# Pairing strands with SecB: a designed minibinder

One arginine stands out on the protein export chaperone SecB. It projects from a β-sheet, and the starting minibinder meets it with hydrogen bonds and a tryptophan. The target is SecB from Brevibacterium, and the binder has 69 residues. All structures and outcomes here are computed, and real binding may differ.

Target sequence: MTFEGDDPLDEVRALIDQVQLESVEFHEVSARRFDSGSDGEDGEISIEVQIREGSGGFGVRLIATAEVAIGEAVVSVAGEYSMSEGADPSSRTIKQFVNEVAVMTVLPYLREGMTTITAKVFGKALYIPIIPRGDIAVELDDEDAVRGDAQV

Starting binder: SEEEYTVEIKIVKGDDGKTYLVIRVYDKDGNLVAYIRRNLDDEENKDWETMIIIFIKDGKIILALKKRQ

A model of the two together, with the target as the first chain:
């Protein structure tokens, strides 16, 4: 596997000089309290990190979905980046920038959104925990999605 | 690591004729501990590609998945 240049961080550092964060935009902030009346605090949050590439820029969207006994909540927030004229990073470089920089830039907005809406609708704020920097993710290729199994 | 999870990833056609990404995460005892169902035909998700999914249970990250490119 090769990136342009010898060091992926050098490619990301070069991209930093060529991009600008233009906006952070909430796409959804919603919550729903269930009729069950359960006050259980245990539950699940999933966070999905998405990318949209286009000419002249890219977007990074974080979507948190909370499912707990008292209800459900969704917060979706996107950071929109522009690139300097003439910038032509590879898709791999953009994705590395997202992994190393953009997720950490957008995450505080996601955390604030989840905390606020769950405090209002559930009466108790849910907090997204600290997300460690580094390689905590298990890599899957497209064939794993078709075959249906992966072991961590 | 001390944790072992099994991940089931499927693309299925729902009863509504739309296409869904379904991910199920099981612990070592076979219990379902995390689940996502995402409508791939949803206009809100058009043009967006998922890179990473992070599963959090009881305030702890239990698994993160990323697509290899």
């Amino acid at each position: 596997m090769t990136f342009e240049g010898d060091d992926p961080l050098d490619e990301v550092r070069a991209l930093i000089d060529q991009v600008q964060l233009e906006s952070v935009e909430f796409h959804e902030v919603s919550a729903r309290r269930f009729d069950s009346g359960s006050d259980g605090e245990d539950g699940e949050i999933s966070i999905e990190v998405q990318i949209r590439e286009g000419s002249g820029g890219f977007g990074v969207r974080l979507i948190a979905t909370a499912e707990v006994a008292i209800g459900e909540a969704v917060v979706s927030v996107a950071g929109e980046y522009s690139m300097s004229e003439g910038a032509d990073p590879s898709s791999r470089t953009i994705k590395q920038f997202v992994n190393e920089v953009a997720v950490m830039t957008v995450l505080p907005y996601l955390r604030e959104g989840m905390t606020t809406i769950t405090a209002k609708v559930f009466g108790k704020a849910l907090y997204i925990p600290i997300i460690p920097r580094g390689d905590i993710a298990v890599e899957l290729d497209d064939e794993d999605a078709v075959r249906g199994d992966a072991q961590v | 690591s001390e944790e072992e999870y099994t991940v089931e990833i499927k693309i299925v056609k729902g009863d509504d004729g739309k296409t869904y990404l379904v991910i199920r995460v099981y612990d070592k005892d076979g219990n379902l501990v995390a689940y996502i169902r995402r409508n791939l035909d949803d206009e809100e998700n058009k043009d967006w590609e998922t890179m990473i999914i992070i599963f959090i249970k009881d305030g702890k990250i239990i698994l993160a998945l990323k697509k290899r490119q």

That arginine is target R61. Nearby, binder residues 49 to 56 pair with the strand from target I45 to I51, while the binder's last strand follows target I136 to L140. Each round tests substitutions against the incumbent, the best design so far. Residues belong to the binder unless marked as the target's.

## The outer strands

Round 1 introduces E4→S, I9→V and I54→R, and as a result much predicted affinity is lost. Position 4 gives up its hydrogen bond to target Q151, and position 9 its hold on target L140, A145 and G148. R54 keeps the backbone pairing with target I47 and bonds to the backbone of target D135, but brings a charge against nonpolar target I136. The pose shifts, and any of these changes could contribute.

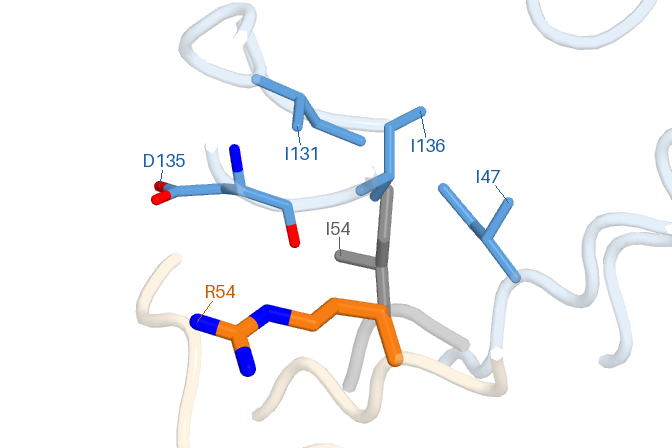
I54→R near target I47, I131, D135 and I136, with the old side chain gray, the new one orange and target residues blue. Only one of the repeated predictions is pictured each time, with dashes for its possible hydrogen bonds; some don't hold up in repeat predictions, and the text doesn't count them.

Swap in K10→N, E49→Y and K66→E for round 2, and the binder ends up weaker in the prediction. Position 10 had little contact to lose. Y49 keeps its backbone pairing but drops the salt bridge to target K95. The charge reversal at 66 replaces a salt bridge to target D135 with likely repulsion from target E139, and the backbone bonds to target V138 and L140 disappear.

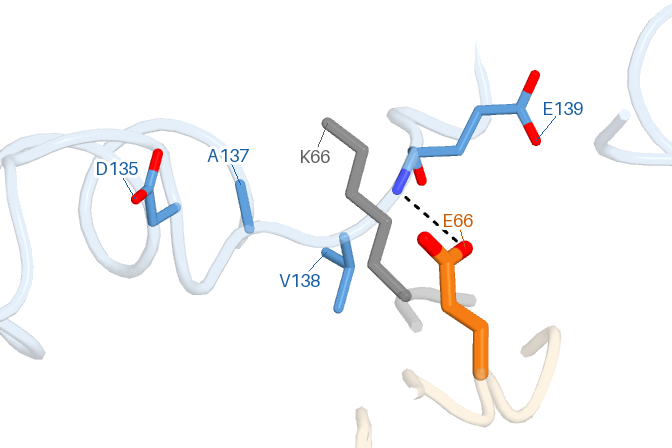
K66→E beside target D135, A137, V138 and E139.

Consider E4→M, Y35→L and K66→G in round 3. Relative to the incumbent, computed affinity is lowered. M4 loses the bond to target Q151, and position 35 is peripheral with either side chain. Flexible glycine retains none of the lysine's bonds and only grazes target L140, which may loosen this strand.

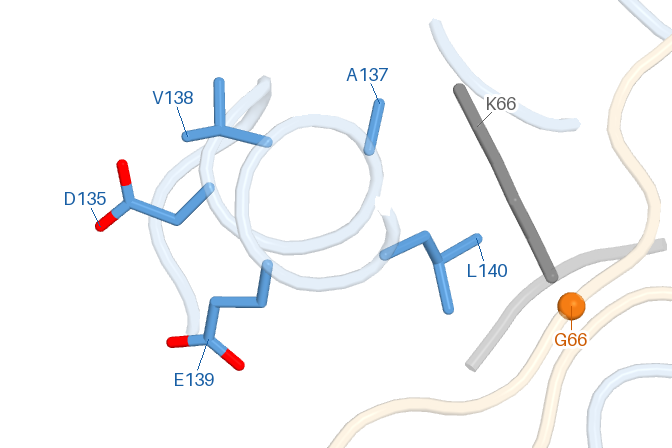
K66→G with target D135 and A137 to L140.

## The paired strand and its neighbors

Taken as a set, round 4's E8→L, I52→V and D58→E appear to disfavor binding in the model. Positions 8 and 52 keep their contacts. The visible loss is at 58, where aspartate hydrogen-bonds to the backbone of target G43 and the longer glutamate finds no lasting partner, possibly fraying the end of the paired strand.

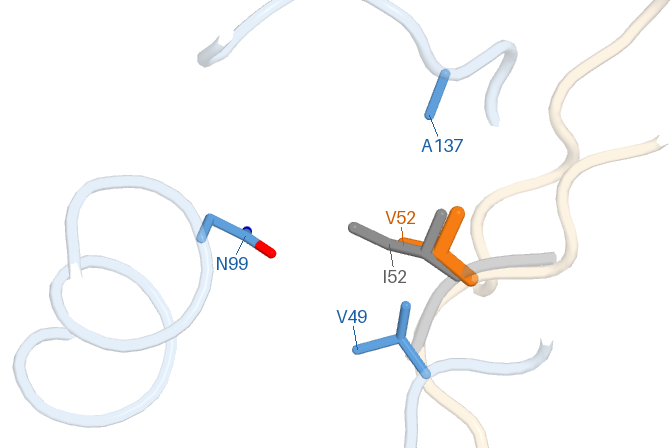
I52→V among target V49, N99 and A137.

With I36→L, E49→S and T50→I in round 5, predicted affinity is gained. L36 moves from target S46 to target E48. S49 preserves the backbone bond to target I51, shedding both the salt bridge to target K95 and an unfavorable approach to target E53. I50, branched and well suited to a strand, trades a hydrogen bond to target E48 for contact with target Q50.

The pose shifts so that M51 reaches target V138 and I52 reaches target I136 and A137, although M51 leaves target K95 and V98. The new nonpolar packing may explain the gain. All three substitutions enter the incumbent.

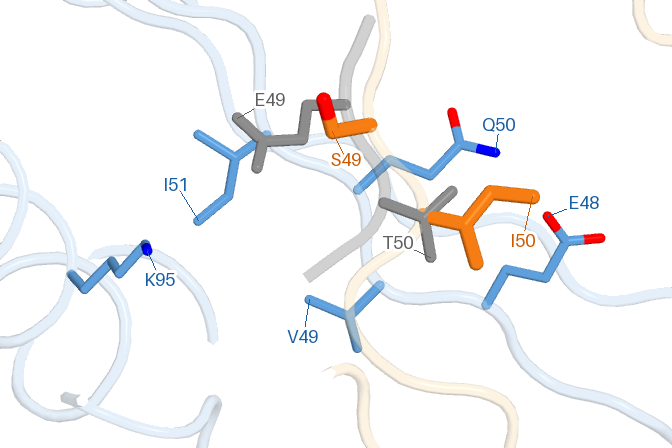
E49→S and T50→I along target E48 to I51, with target K95.

Swap in I53→V, K66→P and K67→I for round 6, and the modelled binder ends up stronger. V53 remains at the fringe of target I47 and E48, and I67 has no lasting contact. Proline gives up the lysine's hydrogen bonds, by now directed to the backbone of target G134 and A137, but still rests against target E139.

Elsewhere, I54 gains target I131 and A64 gains target D135. Proline may restrain the strand in a useful shape, though the contacts alone do not establish this. The three substitutions are carried forward.

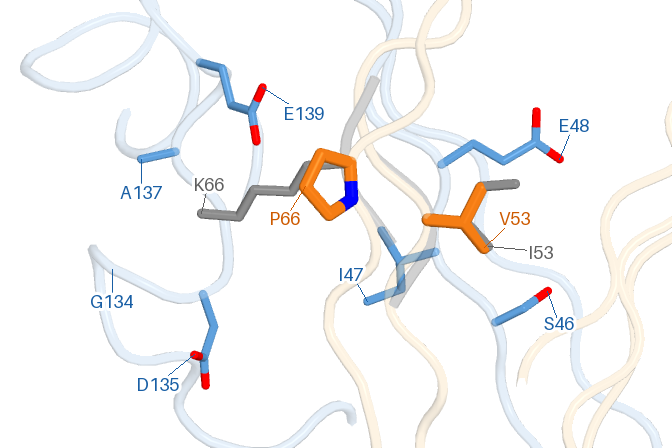
K66→P and I53→V with target S46 to E48, G134, D135, A137 and E139.

Consider I11→K, D47→G and M51→Q in round 7. Predicted affinity is sharply lowered from the incumbent's. Position 11 stays out of contact, while G47 lets go of target R52. Polar Q51 pairs with target I47 instead of target V49, so the strand slips by two residues. I52 loses target A137 and V138, and I54 loses target I131, suggesting that the slip spoils the packing.

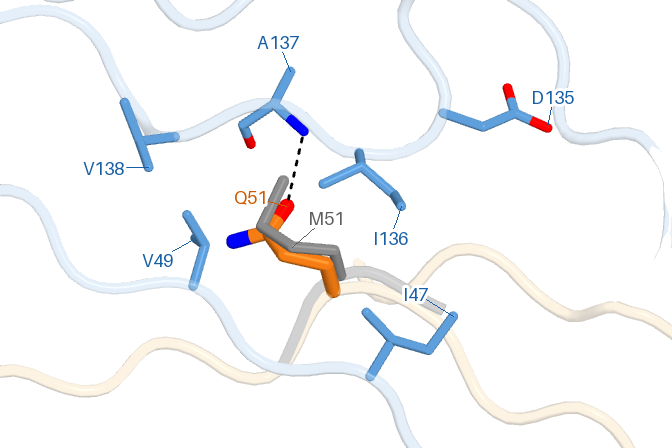
M51→Q near target I47, V49 and D135 to V138, with the old binder laid onto the new pose.

Together, round 8's E44→D, S49→K and M51→K appear to disfavor binding strongly in the prediction. D44 loses the backbone bond to target R61. In a different pose, both lysines pair two residues away from the former partners, and K51 lies among nonpolar target V49, I136, A137 and V138. That is probably a costly setting for a charge.

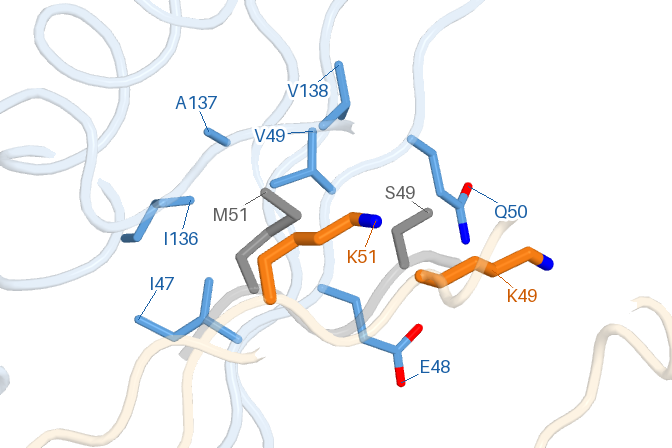
M51→K and S49→K near target I47 to Q50 and I136 to V138, with the old binder laid onto the new pose.

As a result of L36→F, R38→F and I50→A in round 9, computed affinity falls steeply. Both phenylalanines lie against target E48, but neither can replace the arginine's salt bridge to it, and contact with target I63 goes too. Small A50 only brushes target Q50. Across the strand, I52 loses target I136, A137 and V138, so the disturbance seems to reach both faces.

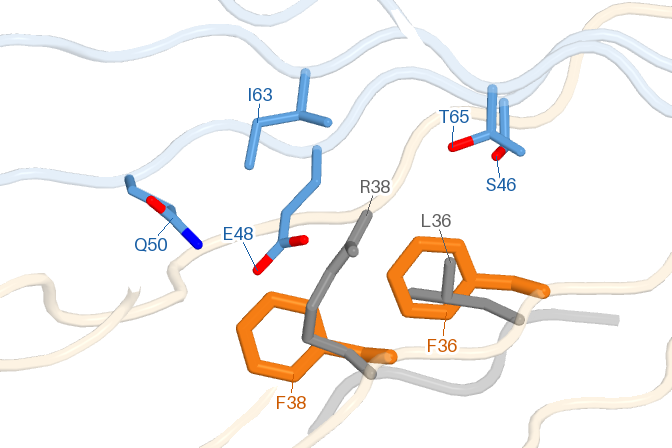
R38→F and L36→F near target S46, E48, Q50, I63 and T65.

Swap in M51→Q, I52→K and F55→L for round 10, and a weaker binder is predicted. This time Q51 stays in register and adds a hydrogen bond to target K95, so glutamine does not force a slip. L55 keeps the contact with target S46. K52 exchanges packing against target I136 to V138 for bonds to the backbone of target D135 and A137, and I54 loses target I131. The polar gains apparently fail to repay the nonpolar losses.

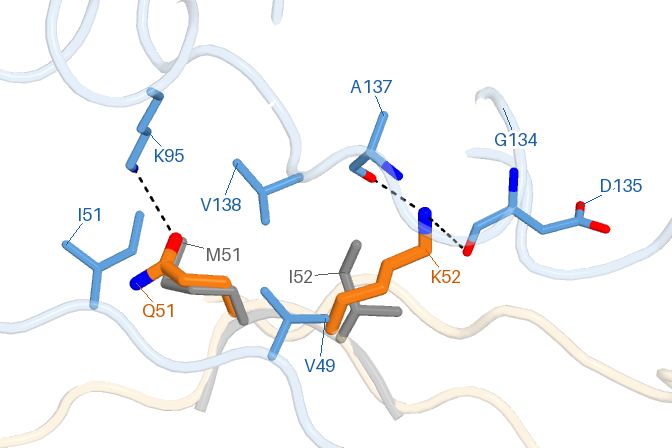
I52→K and M51→Q with target V49, I51, K95, D135, A137 and V138.

Consider I56→K, I61→Y and R68→K in round 11. Expected affinity is greatly lowered. K56 keeps its backbone pairing and touches target P129, but abandons the side chains of target I45 and I47. Y61 loses target I131, and K68 forms neither of the arginine's salt bridges to target E139 and D141. The pose shifts, plausibly because nonpolar and charged anchors go at once.

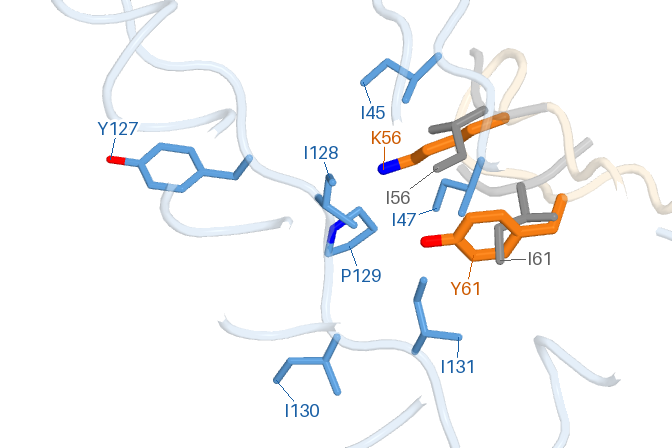
I56→K and I61→Y near target I45, I47 and Y127 to I131.

## The loops and the sheet face

As a group, W48→F, I52→M and R68→D in round 12 appear to disfavor modelled binding. Tryptophan spreads over target Q50, I51, R52, G59, V60, R61 and A78, whereas the smaller phenylalanine misses target V60 and A78. M52 no longer reaches target V138. D68 loses the salt bridges, as expected for an acid facing acids.

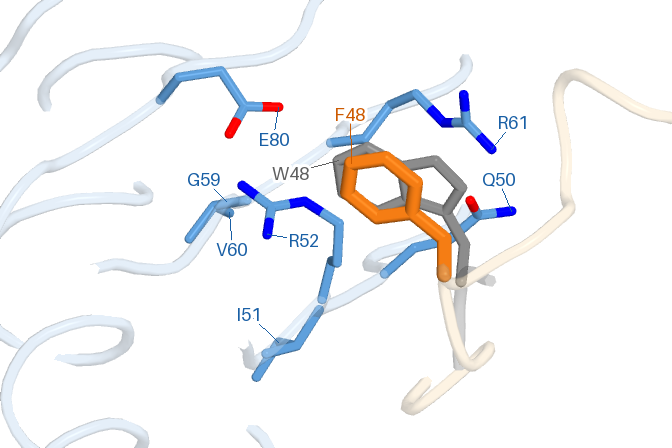
W48→F against target Q50 to R52, G59 to R61 and E80.

Round 13 brings N45→R, D58→E and P66→N, and predicted affinity drops heavily as a result. R45 leaves target R61 for a salt bridge to target E48 and contacts with target I63 and T65. E58 bonds to target D42 in place of target G43, and N66 leaves target E139. As the pose shifts, W48, I50 and M51 all lose contacts, which may outweigh the new bridge.

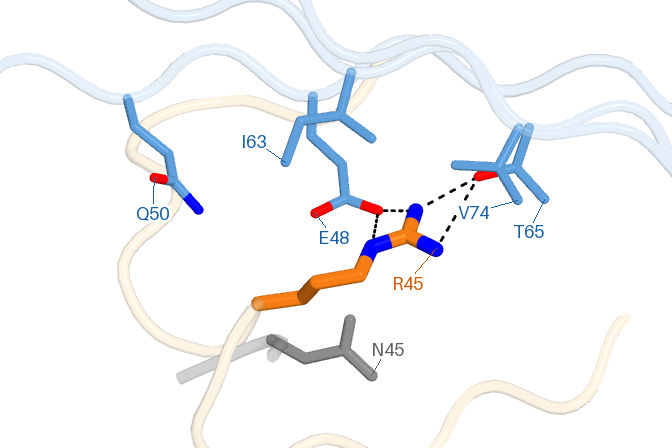
N45→R near target E48, Q50, I63 and T65, with the old binder laid onto the new pose.

Swap in V53→H, I54→R and D58→E for round 14, and the predicted binder ends up far weaker. The model cannot place it reliably, so its contacts are unknown. In the incumbent, I54 sits against target I131 and I136, an unpromising place for arginine, and D58 holds target G43. These offer possible causes only.

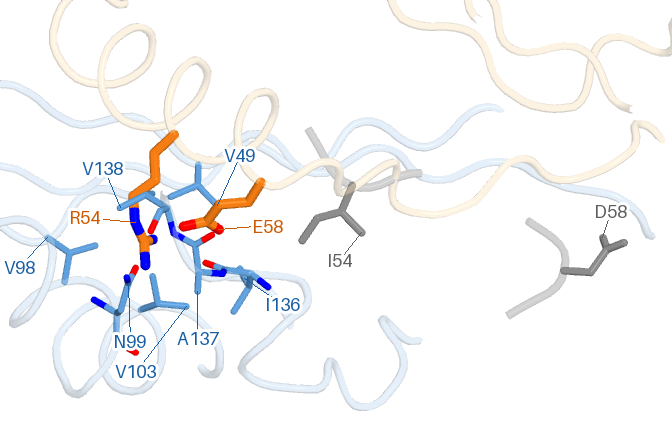
I54→R and D58→E, laid onto the incumbent's pose, with target V49, V98, N99, V103 and I136 to V138.

Consider R38→N, I50→M and V53→Y in round 15. Computed affinity is lowered by a wide margin. All three new side chains converge on target E48: N38 and Y53 hydrogen-bond to it, and M50 moves there from target Q50. The salt bridge is gone, L36 loses that glutamate, and I52 loses target I136 and A137. Crowding on one face may disturb the other.

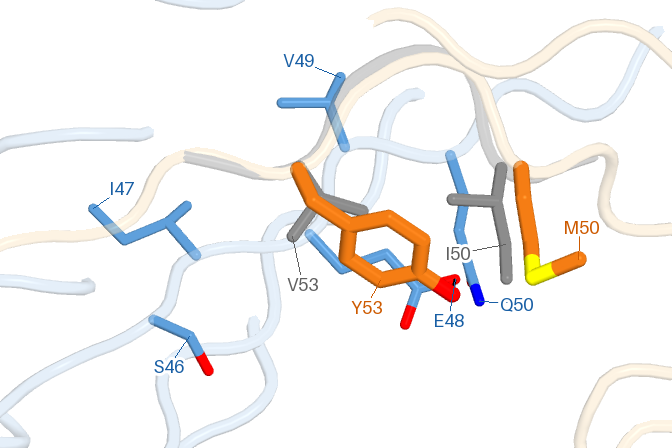
I50→M and V53→Y along target S46 to Q50.

Taken together, round 16's L36→F, W48→Y and F55→N appear strongly unfavorable to predicted binding, and no dependable pose emerges. The replaced residues covered target E48, the patch around target R61, and target S46, respectively. Tyrosine offers less surface than tryptophan, and asparagine suits strands poorly, but their effects cannot be separated.

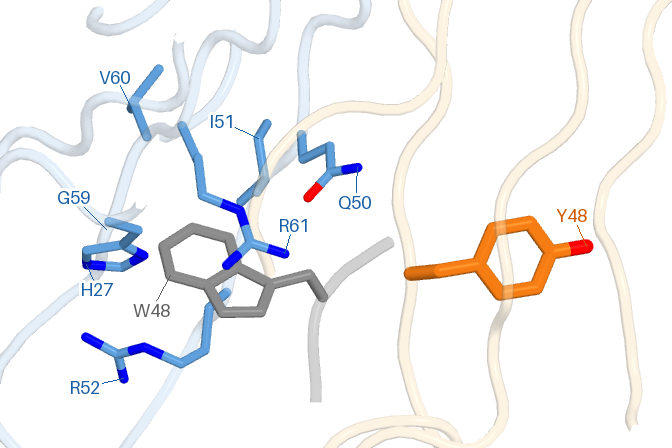
W48→Y, laid onto the incumbent's pose, with target H27, Q50 to R52 and G59 to R61.

As a result of I54→L, F55→R and P66→A in round 17, a large amount of modelled affinity is lost. L54 keeps target I131 but exchanges target I136 for packing against target I47. R55 leaves target S46 for a salt bridge to target E44. A66 restores backbone bonds to target V138 and L140, while the pose shifts and A64 loses target D135. With so much gained, the contacts do not readily explain the decline.

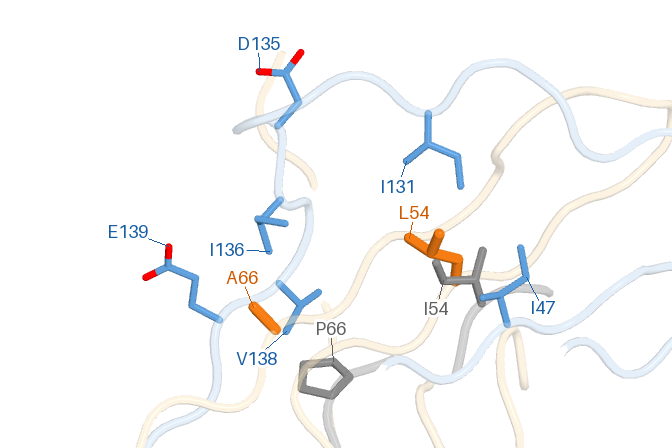
I54→L and P66→A near target I47, I131, D135, I136, V138 and E139.

Swap in W48→D, K57→Y and I61→N for round 18, and the binder is expected to be much weaker, with no trustworthy placement. Aspartate cannot cover the tryptophan's broad patch, even with arginines nearby. Tyrosine cannot form the lysine's salt bridge to target E44, and asparagine is a poor partner for target I131. Each is a plausible contributor.

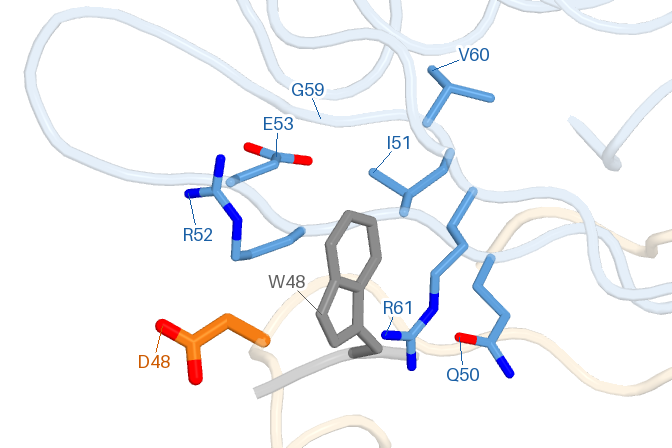
W48→D, laid onto the incumbent's pose, with target Q50 to E53 and G59 to R61.

## What SecB asks of a binder

The best design is that of round 6, carrying I36→L, E49→S, T50→I, I53→V, K66→P and K67→I. It is predicted to bind far better than the start, and its interface is modelled with confidence.

Final binder: SEEEYTVEIKIVKGDDGKTYLVIRVYDKDGNLVAYLRRNLDDEENKDWSIMIVIFIKDGKIILALPIRQ

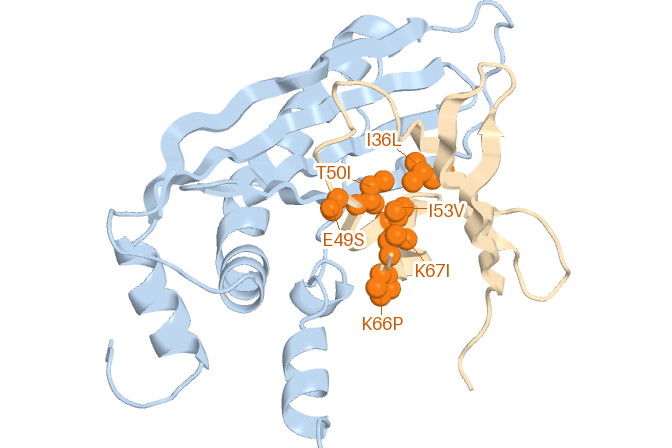
The final complex, with the target pale blue, the binder pale orange and the side chains that differ from the start as orange spheres.

Because substitutions always came in groups, preferences at single positions are inferences. The predictions favor a strand held in register with target I45 to I51 and furnished with nonpolar side chains: I50 against target Q50, M51 against target I51 and V138, I52 and I54 against the stretch from target I131 to V138, and I56 against target I45, I47 and P129. F55 and I61 extend this surface.

Around it, they favor a broad tryptophan at 48, with E44 and N45 bonding to target R61 and a short aspartate at 58 beside target G43. Positive charges belong opposite acids: R38 at target E48, K57 at target E44, and R68 at target E139 and D141. Leucine at 36, serine at 49, valine at 53 and proline at 66 fit this arrangement.

The predictions argue against charges in the nonpolar seam, smaller rings at 48, bulky groups crowding target E48, and new polar bonds bought at the cost of register or packing.